Nanobody design against a cyanobacterial NfeD-like domain

This site asks a binder to cover a broad, water-repelling surface without stranding the polar groups within it. The target is an NfeD-like C-terminal domain-containing protein from Oscillatoriales, possibly just one domain of it, and its aromatic side chains lie among exposed backbone and scattered charges. All structures and binding effects described here are computed, not measured.

Target sequence: MPQAIEFLGESGMFFSNDKPELFSEAIEGVVEETISSLQPGRVRCFGSYWPAQLYKVECQVTLIPEQTVCIVGRVGITLLVMPR

Starting nanobody: QVQLVESGGGSVQAGGSLRLSCAASGYTFGIISMGWFRQAPGKEREGVAALLVGLPGTYYADSVKGRFTVSLDNAKNTVYLQMNSLKPEDTALYYCAANRNYYDSDGELTSEIYWGQGTQVTVSA

Predicted starting complex, target first:
Amino acid sequence: MPQAIEFLGESGMFFSNDKPELFSEAIEGVVEETISSLQPGRVRCFGSYWPAQLYKVECQVTLIPEQTVCIVGRVGITLLVMPR
Amino acid sequence: QVQLVESGGGSVQAGGSLRLSCAASGYTFGIISMGWFRQAPGKEREGVAALLVGLPGTYYADSVKGRFTVSLDNAKNTVYLQMNSLKPEDTALYYCAANRNYYDSDGELTSEIYWGQGTQVTVSA
């Protein structure tokens, strides 16, 4: 049973998207929690923390805290990021 | 604590326009989205329009697409709903909502939803 809070925060009714939405211009973010090919992490952007995962996964890429990254898109509220 | 202060509701004839505003104040760190819900008498509350704060991404209910526009003034932490070509079925109590994320002590993503008091929109034939 979905919680009312989770329903709005990760709700399929607002920002549920089965496909990536790529941005026309990349946005700068800063890694808060390590992001690797098999381990999503988090980034700071616009006064909030966002779940984040690598876009176009490549072997042995690891983004570590305080590293600047490019935010190139999203799936739902999870951001798609690449190395700067 | 986030407070949401709504304005802009009222009565209008069908075909008219209204602009709703919702200003967020207090501790706004972690807000990732803001938007509008509505509830008509005898009906369940439904999402109307929403946007991501600081990132591209909008949502519109099918019944309002092309007529309503949601927008954000980042400097004022204020979301707007421009409602054009209003119809009697748009009559409802309109609520502003803000979704705020944070990571708890266990590192789990947690959401908090904040609601405004609601503002009445009445569209007469």
């Amino acid at each position: 049973m979905p919680q009312a809070i989770e329903f709005l925060g990760e709700s399929g009714m607002f920002f549920s998207n089965d496909k990536p939405e790529l941005f026309s211009e990349a946005i700068e973010g800063v890694v808060e929690e390590t992001i690797s090919s098999l381990q999503p992490g988090r980034v700071r952007c616009f006064g909030s923390y966002w779940p984040a995962q690598l876009y176009k996964v490549e072997c042995q890429v690891t983004l570590i805290p305080e590293q600047t990254v490019c935010i190139v898109g999203r799936v739902g509220i999870t951001l798609l990021v690449m190395p700067r | 604590q986030v407070q949401l202060v709504e304005s802009g509701g009222g009565s209008v004839q069908a075909g008219g326009s209204l602009r709703l505003s919702c200003a967020a104040s207090g501790y706004t760190f972690g807000i990732i989205s803001m938007g509008w819900f509505r509830q008509a008498p005898g009906k369940e509350r439904e999402g109307v329009a929403a946007l991501l704060v600081g990132l591209p991404g909008t949502y519109y209910a099918d019944s309002v697409k092309g007529r309503f526009t949601v927008s954000l003034d980042n400097a004022k932490n204020t979301v707007y709903l421009q409602m054009n070509s209003l119809k009697p079925e748009d009559t409802a109590l309109y609520y502003c909502a803000a979704n705020r994320n944070y990571y708890d002590s266990d590192g789990e993503l947690t959401s908090e939803i904040y609601w405004g008091q609601g503002t009445q929109v009445t569209v007469s034939a």

Numbering runs sequentially along each chain, without an antibody scheme. Swaps are always in the nanobody, and the partners they touch belong to the target. Each round is compared with the baseline, the best design up to that point.

Round 1. P56E+T58R+N99F changes CDR2 and CDR3. Pro56 rests on target Phe23, Thr58 grazes Phe15, and Asn99 hydrogen-bonds to the Gly9 backbone. Predicted binding is reduced, and the swaps are dropped. No reliable pose emerges, so the cost of two new charges cannot be separated from that of the ring.

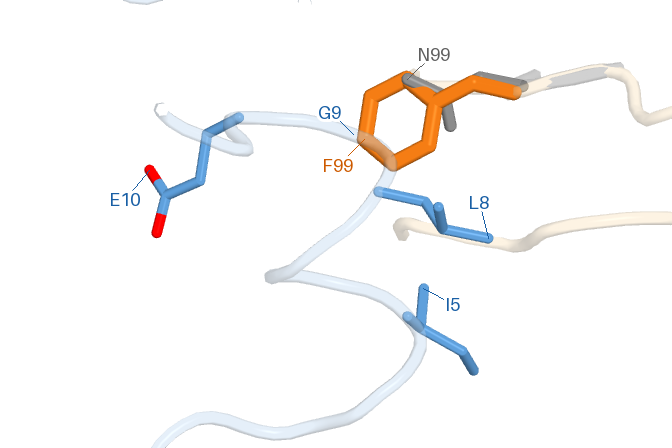
N99F near target Ile5, Leu8, Gly9 and Glu10, overlaid on the earlier pose, with the old side chain gray, the new one orange and the target blue. Each close-up shows one of several predicted models, with close polar atoms joined by dashes; the description keeps to bonds found in a majority of the models.

Round 2. L55D+P56S+G57R rewrites a stretch of CDR2. Leu55 lies against target Phe46, Trp50 and Leu79, Pro56 meets Phe23, and Gly57 skims Phe15 and Arg74. The variant underperforms in silico and is set aside. Its placement is uncertain, but putting a carboxylate among nonpolar side chains is a plausible cost.

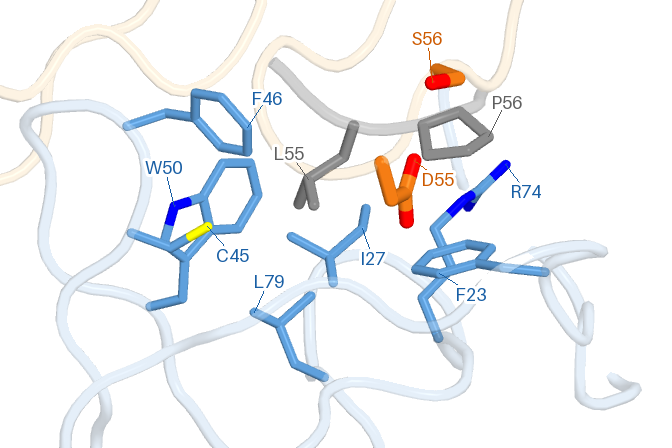
L55D+P56S overlaid on the earlier pose, near target Phe23, Phe46, Trp50 and Leu79.

Round 3. Y59D replaces a CDR2 tyrosine that leans on target Phe14. The swap is expected to enhance affinity and enters the baseline. Asp59 touches Phe14 and Phe15 and hydrogen-bonds to the Phe15 backbone. The pose shifts, bringing binder Phe37 and Ala97 onto target Phe7, and binder Leu55 onto Ile27. The carboxylate probably anchors the loop by accepting a bond from a backbone NH.

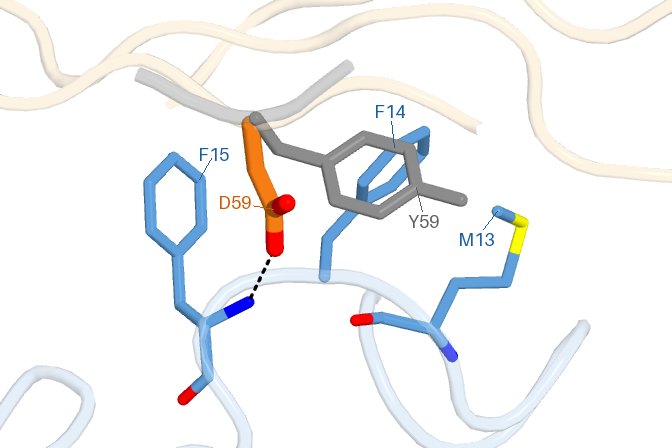
Y59D beside target Met13, Phe14 and Phe15.

Round 4. L55F+D59Q alters Leu55, now against target Ile27, Trp50 and Leu79, and Asp59, with its backbone bond. The pair is computed to be strongly unfavorable and is discarded. The complex cannot be modelled with confidence. The ring may be too bulky, or the neutral amide a poorer acceptor, or both.

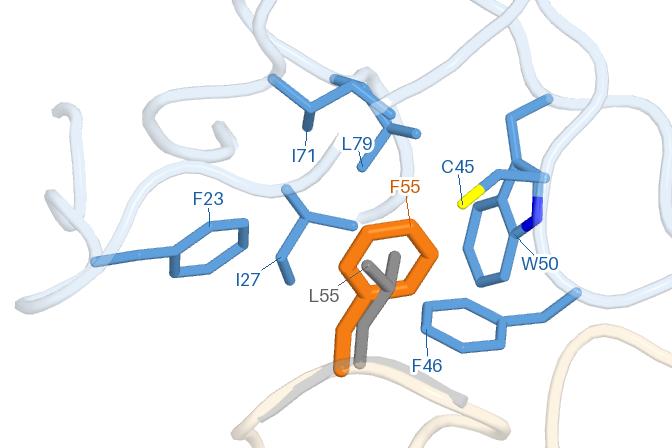
L55F among target Ile27, Phe46, Trp50 and Leu79.

Round 5. L55R+G57S changes the same leucine, along with Gly57, which brushes target Phe15 and Arg74. This design is predicted to bind more weakly, so the baseline stands. No dependable pose is found. As in round 2, a charge at position 55 may suit its oily surroundings poorly, though the accompanying swap could contribute.

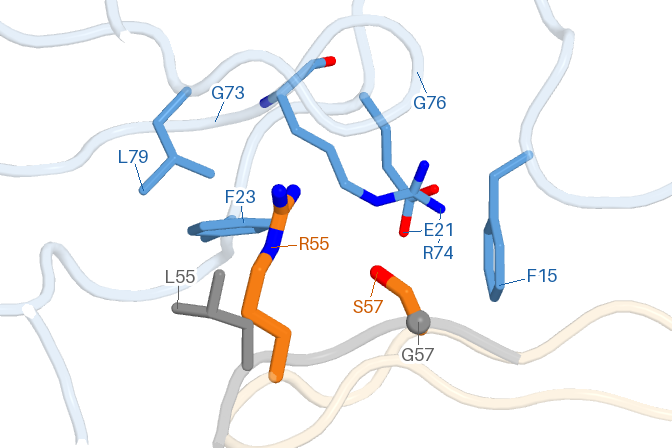
L55R+G57S overlaid on the earlier pose, near target Phe15, Phe23, Arg74 and Leu79.

Round 6. S33I+I113V changes CDR1 Ser33, which scarcely reaches target Phe7 and Phe15, and CDR3 Ile113, which sits on Phe7. Predicted binding is improved, and both swaps are kept. Ile33 packs against both rings, while Val113 meets Leu8. Filling the space beside the rings is a likely benefit, but neither swap is tested alone.

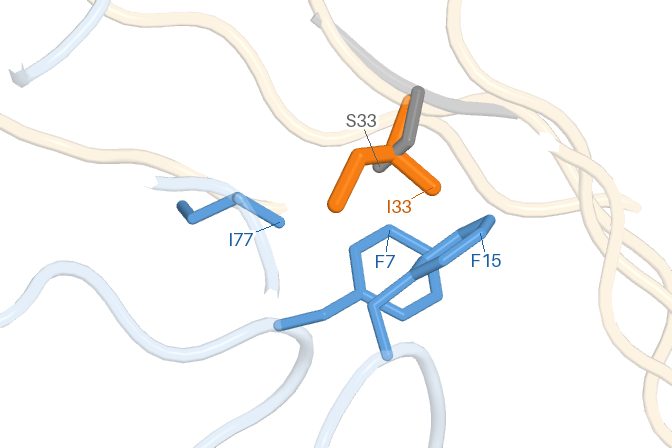
S33I with target Phe7, Phe15 and Ile77.

Round 7. P56Q+Y103W replaces Pro56, on target Phe23 and Ile27, and CDR3 Tyr103, which touches target Glu32 and Tyr49 and hydrogen-bonds to Glu33. Predicted binding is essentially unchanged, and neither is adopted. Gln56 keeps Phe23 and bonds to Ser24, while Trp103 spreads over Arg42, Tyr49, Trp50 and Pro51. The new contacts may simply offset the lost ones.

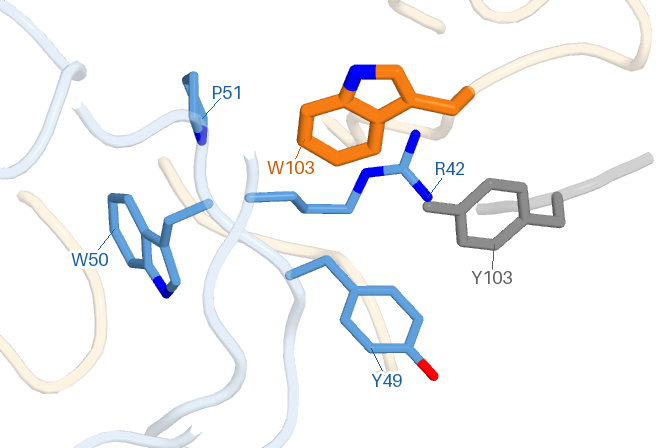
Y103W near target Arg42, Tyr49, Trp50 and Pro51, with the old binder overlaid on the new pose.

Round 8. I31N+D59V changes CDR1 Ile31, whose backbone bonds to target Ser48, and Asp59, bonded to the Phe15 backbone. The combination is expected to reduce affinity and is not retained. Asn31 bonds to the Tyr49 backbone and touches Trp50, and the pose shifts. Val59 still meets Phe14 and Phe15, but its side chain cannot hydrogen-bond, which may explain the loss.

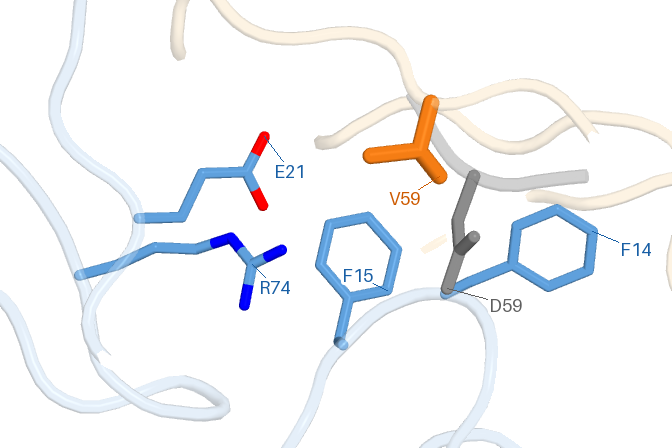
D59V near target Phe14, Phe15, Glu21 and Arg74.

Round 9. S111N replaces a CDR3 serine in glancing contact with target Ile5 and Glu6. The variant performs about equally in silico, leaving the baseline in place. Asn111 finds no steady partner, suggesting that this position contributes little.

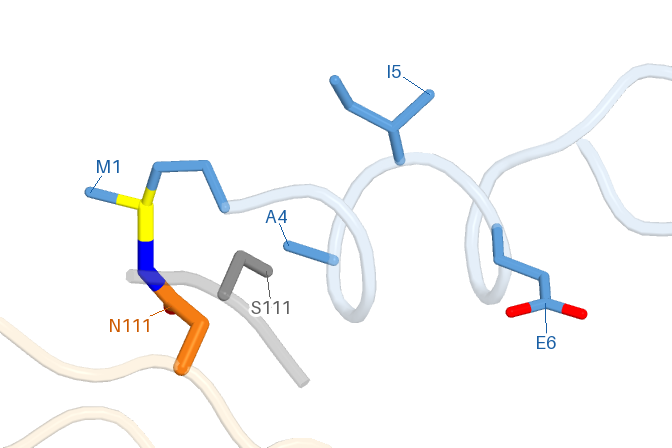
S111N near target Met1, Ala4, Ile5 and Glu6.

Round 10. D59E lengthens the acid that lies against target Phe14 and Phe15 and bonds to the latter's backbone. The swap is computed to be neutral, and aspartate stays. Glu59 reproduces these contacts, so the carboxylate seems to matter more than its exact reach.

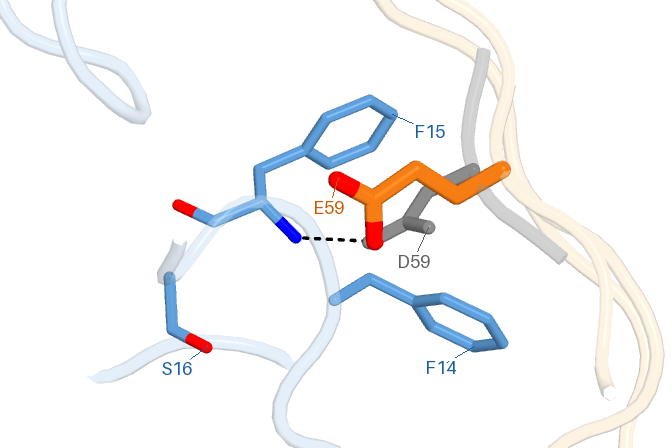
D59E beside target Phe14, Phe15 and Ser16.

Round 11. L52S replaces a CDR2 leucine nestled against target Phe15, Trp50 and Arg74. Predicted binding is sharply reduced, and leucine remains. The model no longer settles on a pose. This lone swap implicates position 52 directly, probably because small, polar serine leaves a gap between the aromatic rings.

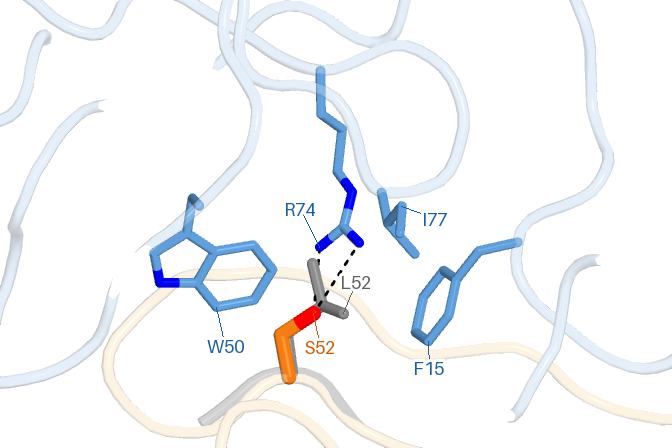
L52S among target Phe15, Trp50, Arg74 and Ile77.

Round 12. I32Q+N99V changes CDR1 Ile32, on target Trp50, and CDR3 Asn99, now on Phe7. The design is predicted to bind much more tightly and becomes the baseline. Gln32 keeps Trp50, adds Ser48 and hydrogen-bonds to the Tyr49 backbone. Val99 stays on Phe7, and binder Asn101 and Leu109 gain contact with Tyr49. Glutamine plausibly suits this strand by combining packing with a backbone bond, though the swaps share the credit.

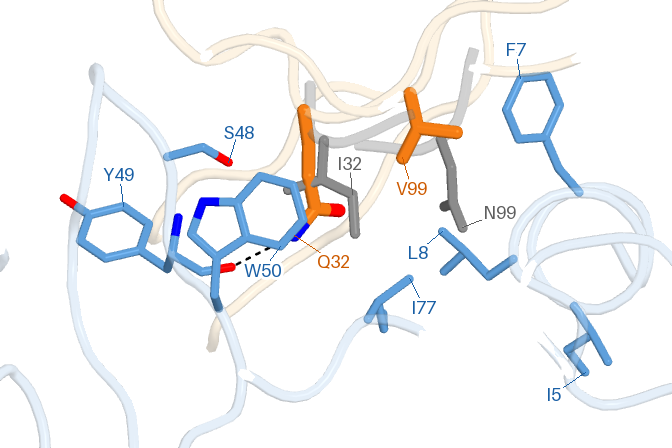
I32Q+N99V with target Phe7, Ser48, Tyr49 and Trp50.

Round 13. I31F+G54F+V99N touches all three CDRs. Ile31 grazes target Ser48, Gly54 lies just within reach of Ile27 and Phe46, and Val99 rests on Phe7. The variant outperforms the baseline in silico and replaces it. Phe54 packs against Phe46, while Phe31 remains marginal and Asn99 keeps Phe7. Binder Leu55 also gains Cys45, and Trp115 gains Pro2. The new aromatic contact is a likely contributor, and valine at 99 appears dispensable.

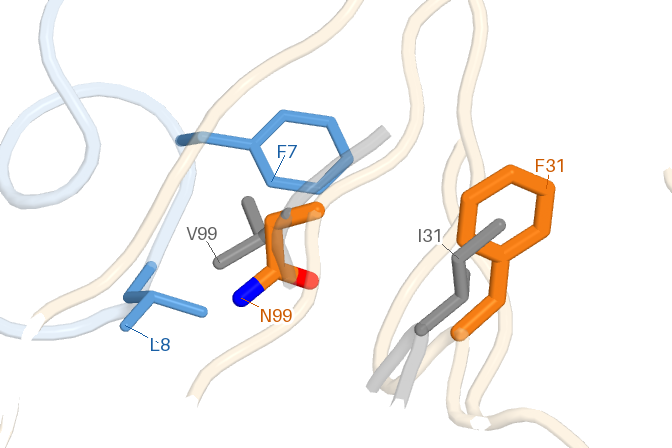
V99N+I31F, with target Phe7 and Leu8 drawn.

Round 14. T58R+D59L changes Thr58, in light contact with target Phe15 and Arg74, and Asp59, bonded to the Phe15 backbone. The pair is computed to be unfavorable and is dropped. The Arg58 backbone bonds to Arg74, and Leu59 touches Phe14 and Gly76. The pose shifts, and binder Phe37 and Ala50 lose Phe14. Losing the Phe15 bond is again a possible cause.

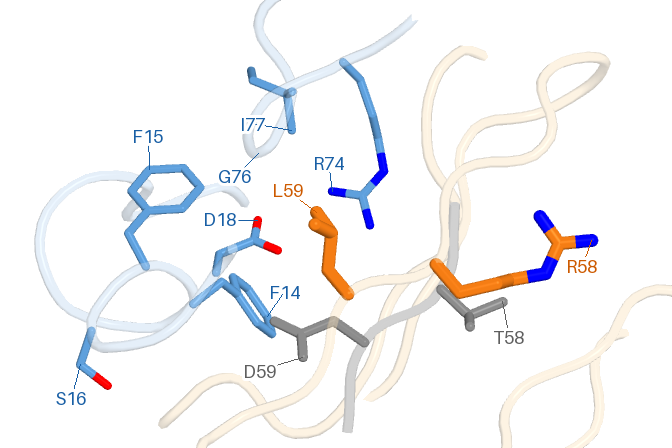
T58R+D59L near target Phe14, Phe15, Arg74 and Gly76.

Round 15. G30F+Y102R changes CDR1 Gly30, which skims target Phe46, Gly47 and Ser48, and CDR3 Tyr102, which brushes Tyr49. Predicted binding holds about level, and the baseline is retained. Phe30 packs on Phe46, while Arg102 stays peripheral. Binder Phe29, Leu55 and Trp115 each give up a contact, perhaps cancelling the gain.

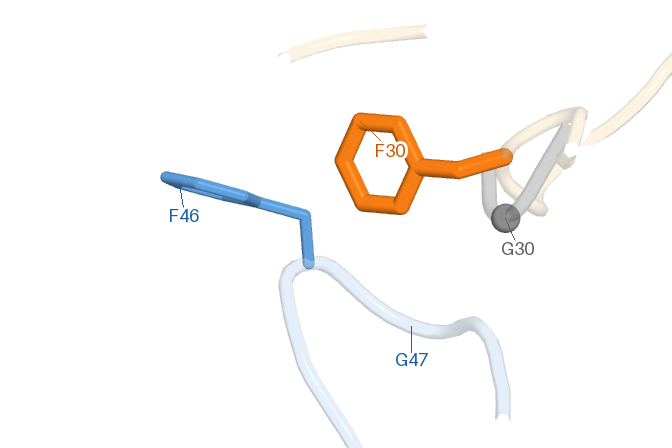
G30F beside target Phe46 and Gly47.

Round 16. D59Y restores the starting tyrosine in place of the aspartate bonded to the target Phe15 backbone. The reversal is expected to reduce affinity, so Asp59 stays. Tyr59 touches Phe14 and Phe15 without making that bond. Together with rounds 3 and 10, this suggests that packing alone cannot replace it.

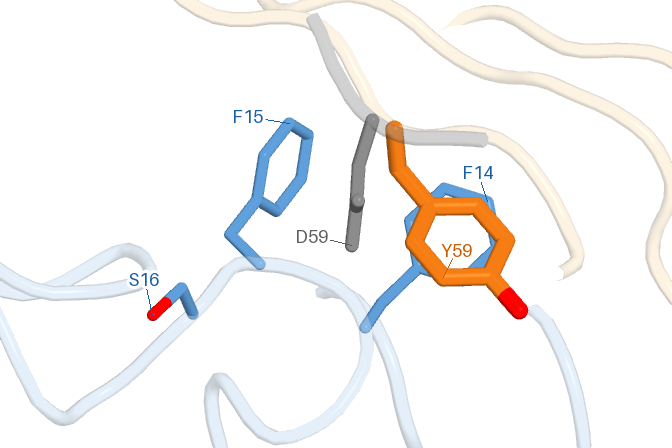
D59Y beside target Phe14, Phe15 and Ser16.

Round 17. A50W+P56V changes CDR2 Ala50, against target Phe14 and Phe15, and Pro56, which touches Phe23 and bonds through its backbone to Arg74. The variant is predicted to bind far more weakly and is discarded. No trustworthy pose results. Tryptophan may overcrowd a space that fits a methyl group, although valine could also disturb the loop.

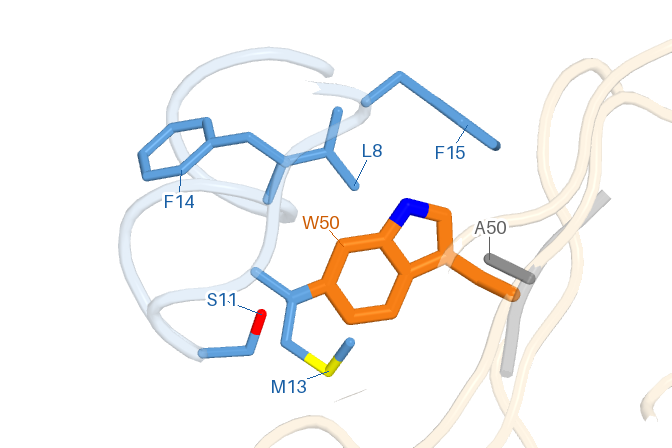
A50W near target Leu8, Met13, Phe14 and Phe15.

The best design overall comes from round 13 and carries I31F+I32Q+S33I+G54F+Y59D+I113V relative to the start. Its predicted binding is greatly improved, and its interface is modelled with confidence.

Final nanobody: QVQLVESGGGSVQAGGSLRLSCAASGYTFGFQIMGWFRQAPGKEREGVAALLVFLPGTDYADSVKGRFTVSLDNAKNTVYLQMNSLKPEDTALYYCAANRNYYDSDGELTSEVYWGQGTQVTVSA

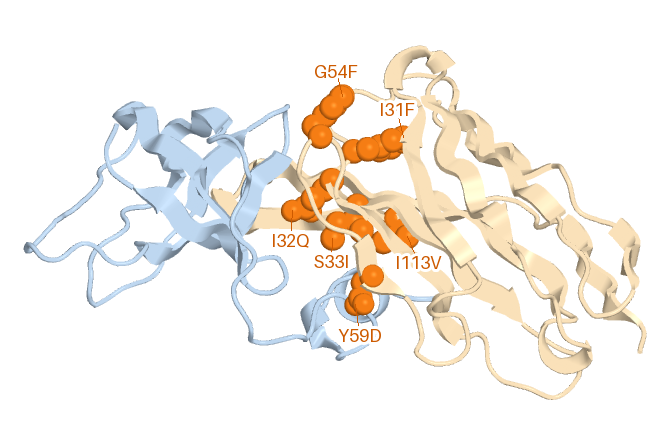
The final complex, with the target pale blue, the binder pale orange and side chains that differ from the start as orange spheres.

The predictions favor nonpolar packing on this target's aromatic residues, combined with hydrogen bonds to its backbone. Single swaps give the clearest evidence: binder position 52 needs a hydrophobic side chain such as leucine against target Phe15 and Trp50, and position 59 prefers Asp or Glu bonded to the Phe15 backbone.

Combined swaps support Gln32 along target Ser48 to Trp50, Ile33 near Phe7 and Leu8, and Phe54 on Phe46. They also favor keeping Leu55 against target Ile27, Cys45, Trp50 and Leu79, and a small residue at binder position 50. Binder Phe37 completes the packing on target Phe7 and Phe14, while Asn101, Tyr103 and Leu109 gather around target Tyr49.

The predictions argue against a small polar residue at 52 and against giving up the acid at 59. Less certainly, they disfavor a charge or ring at 55 and bulk at 50. Extra contacts at 30 or 103 bring no net predicted gain in the combinations tried.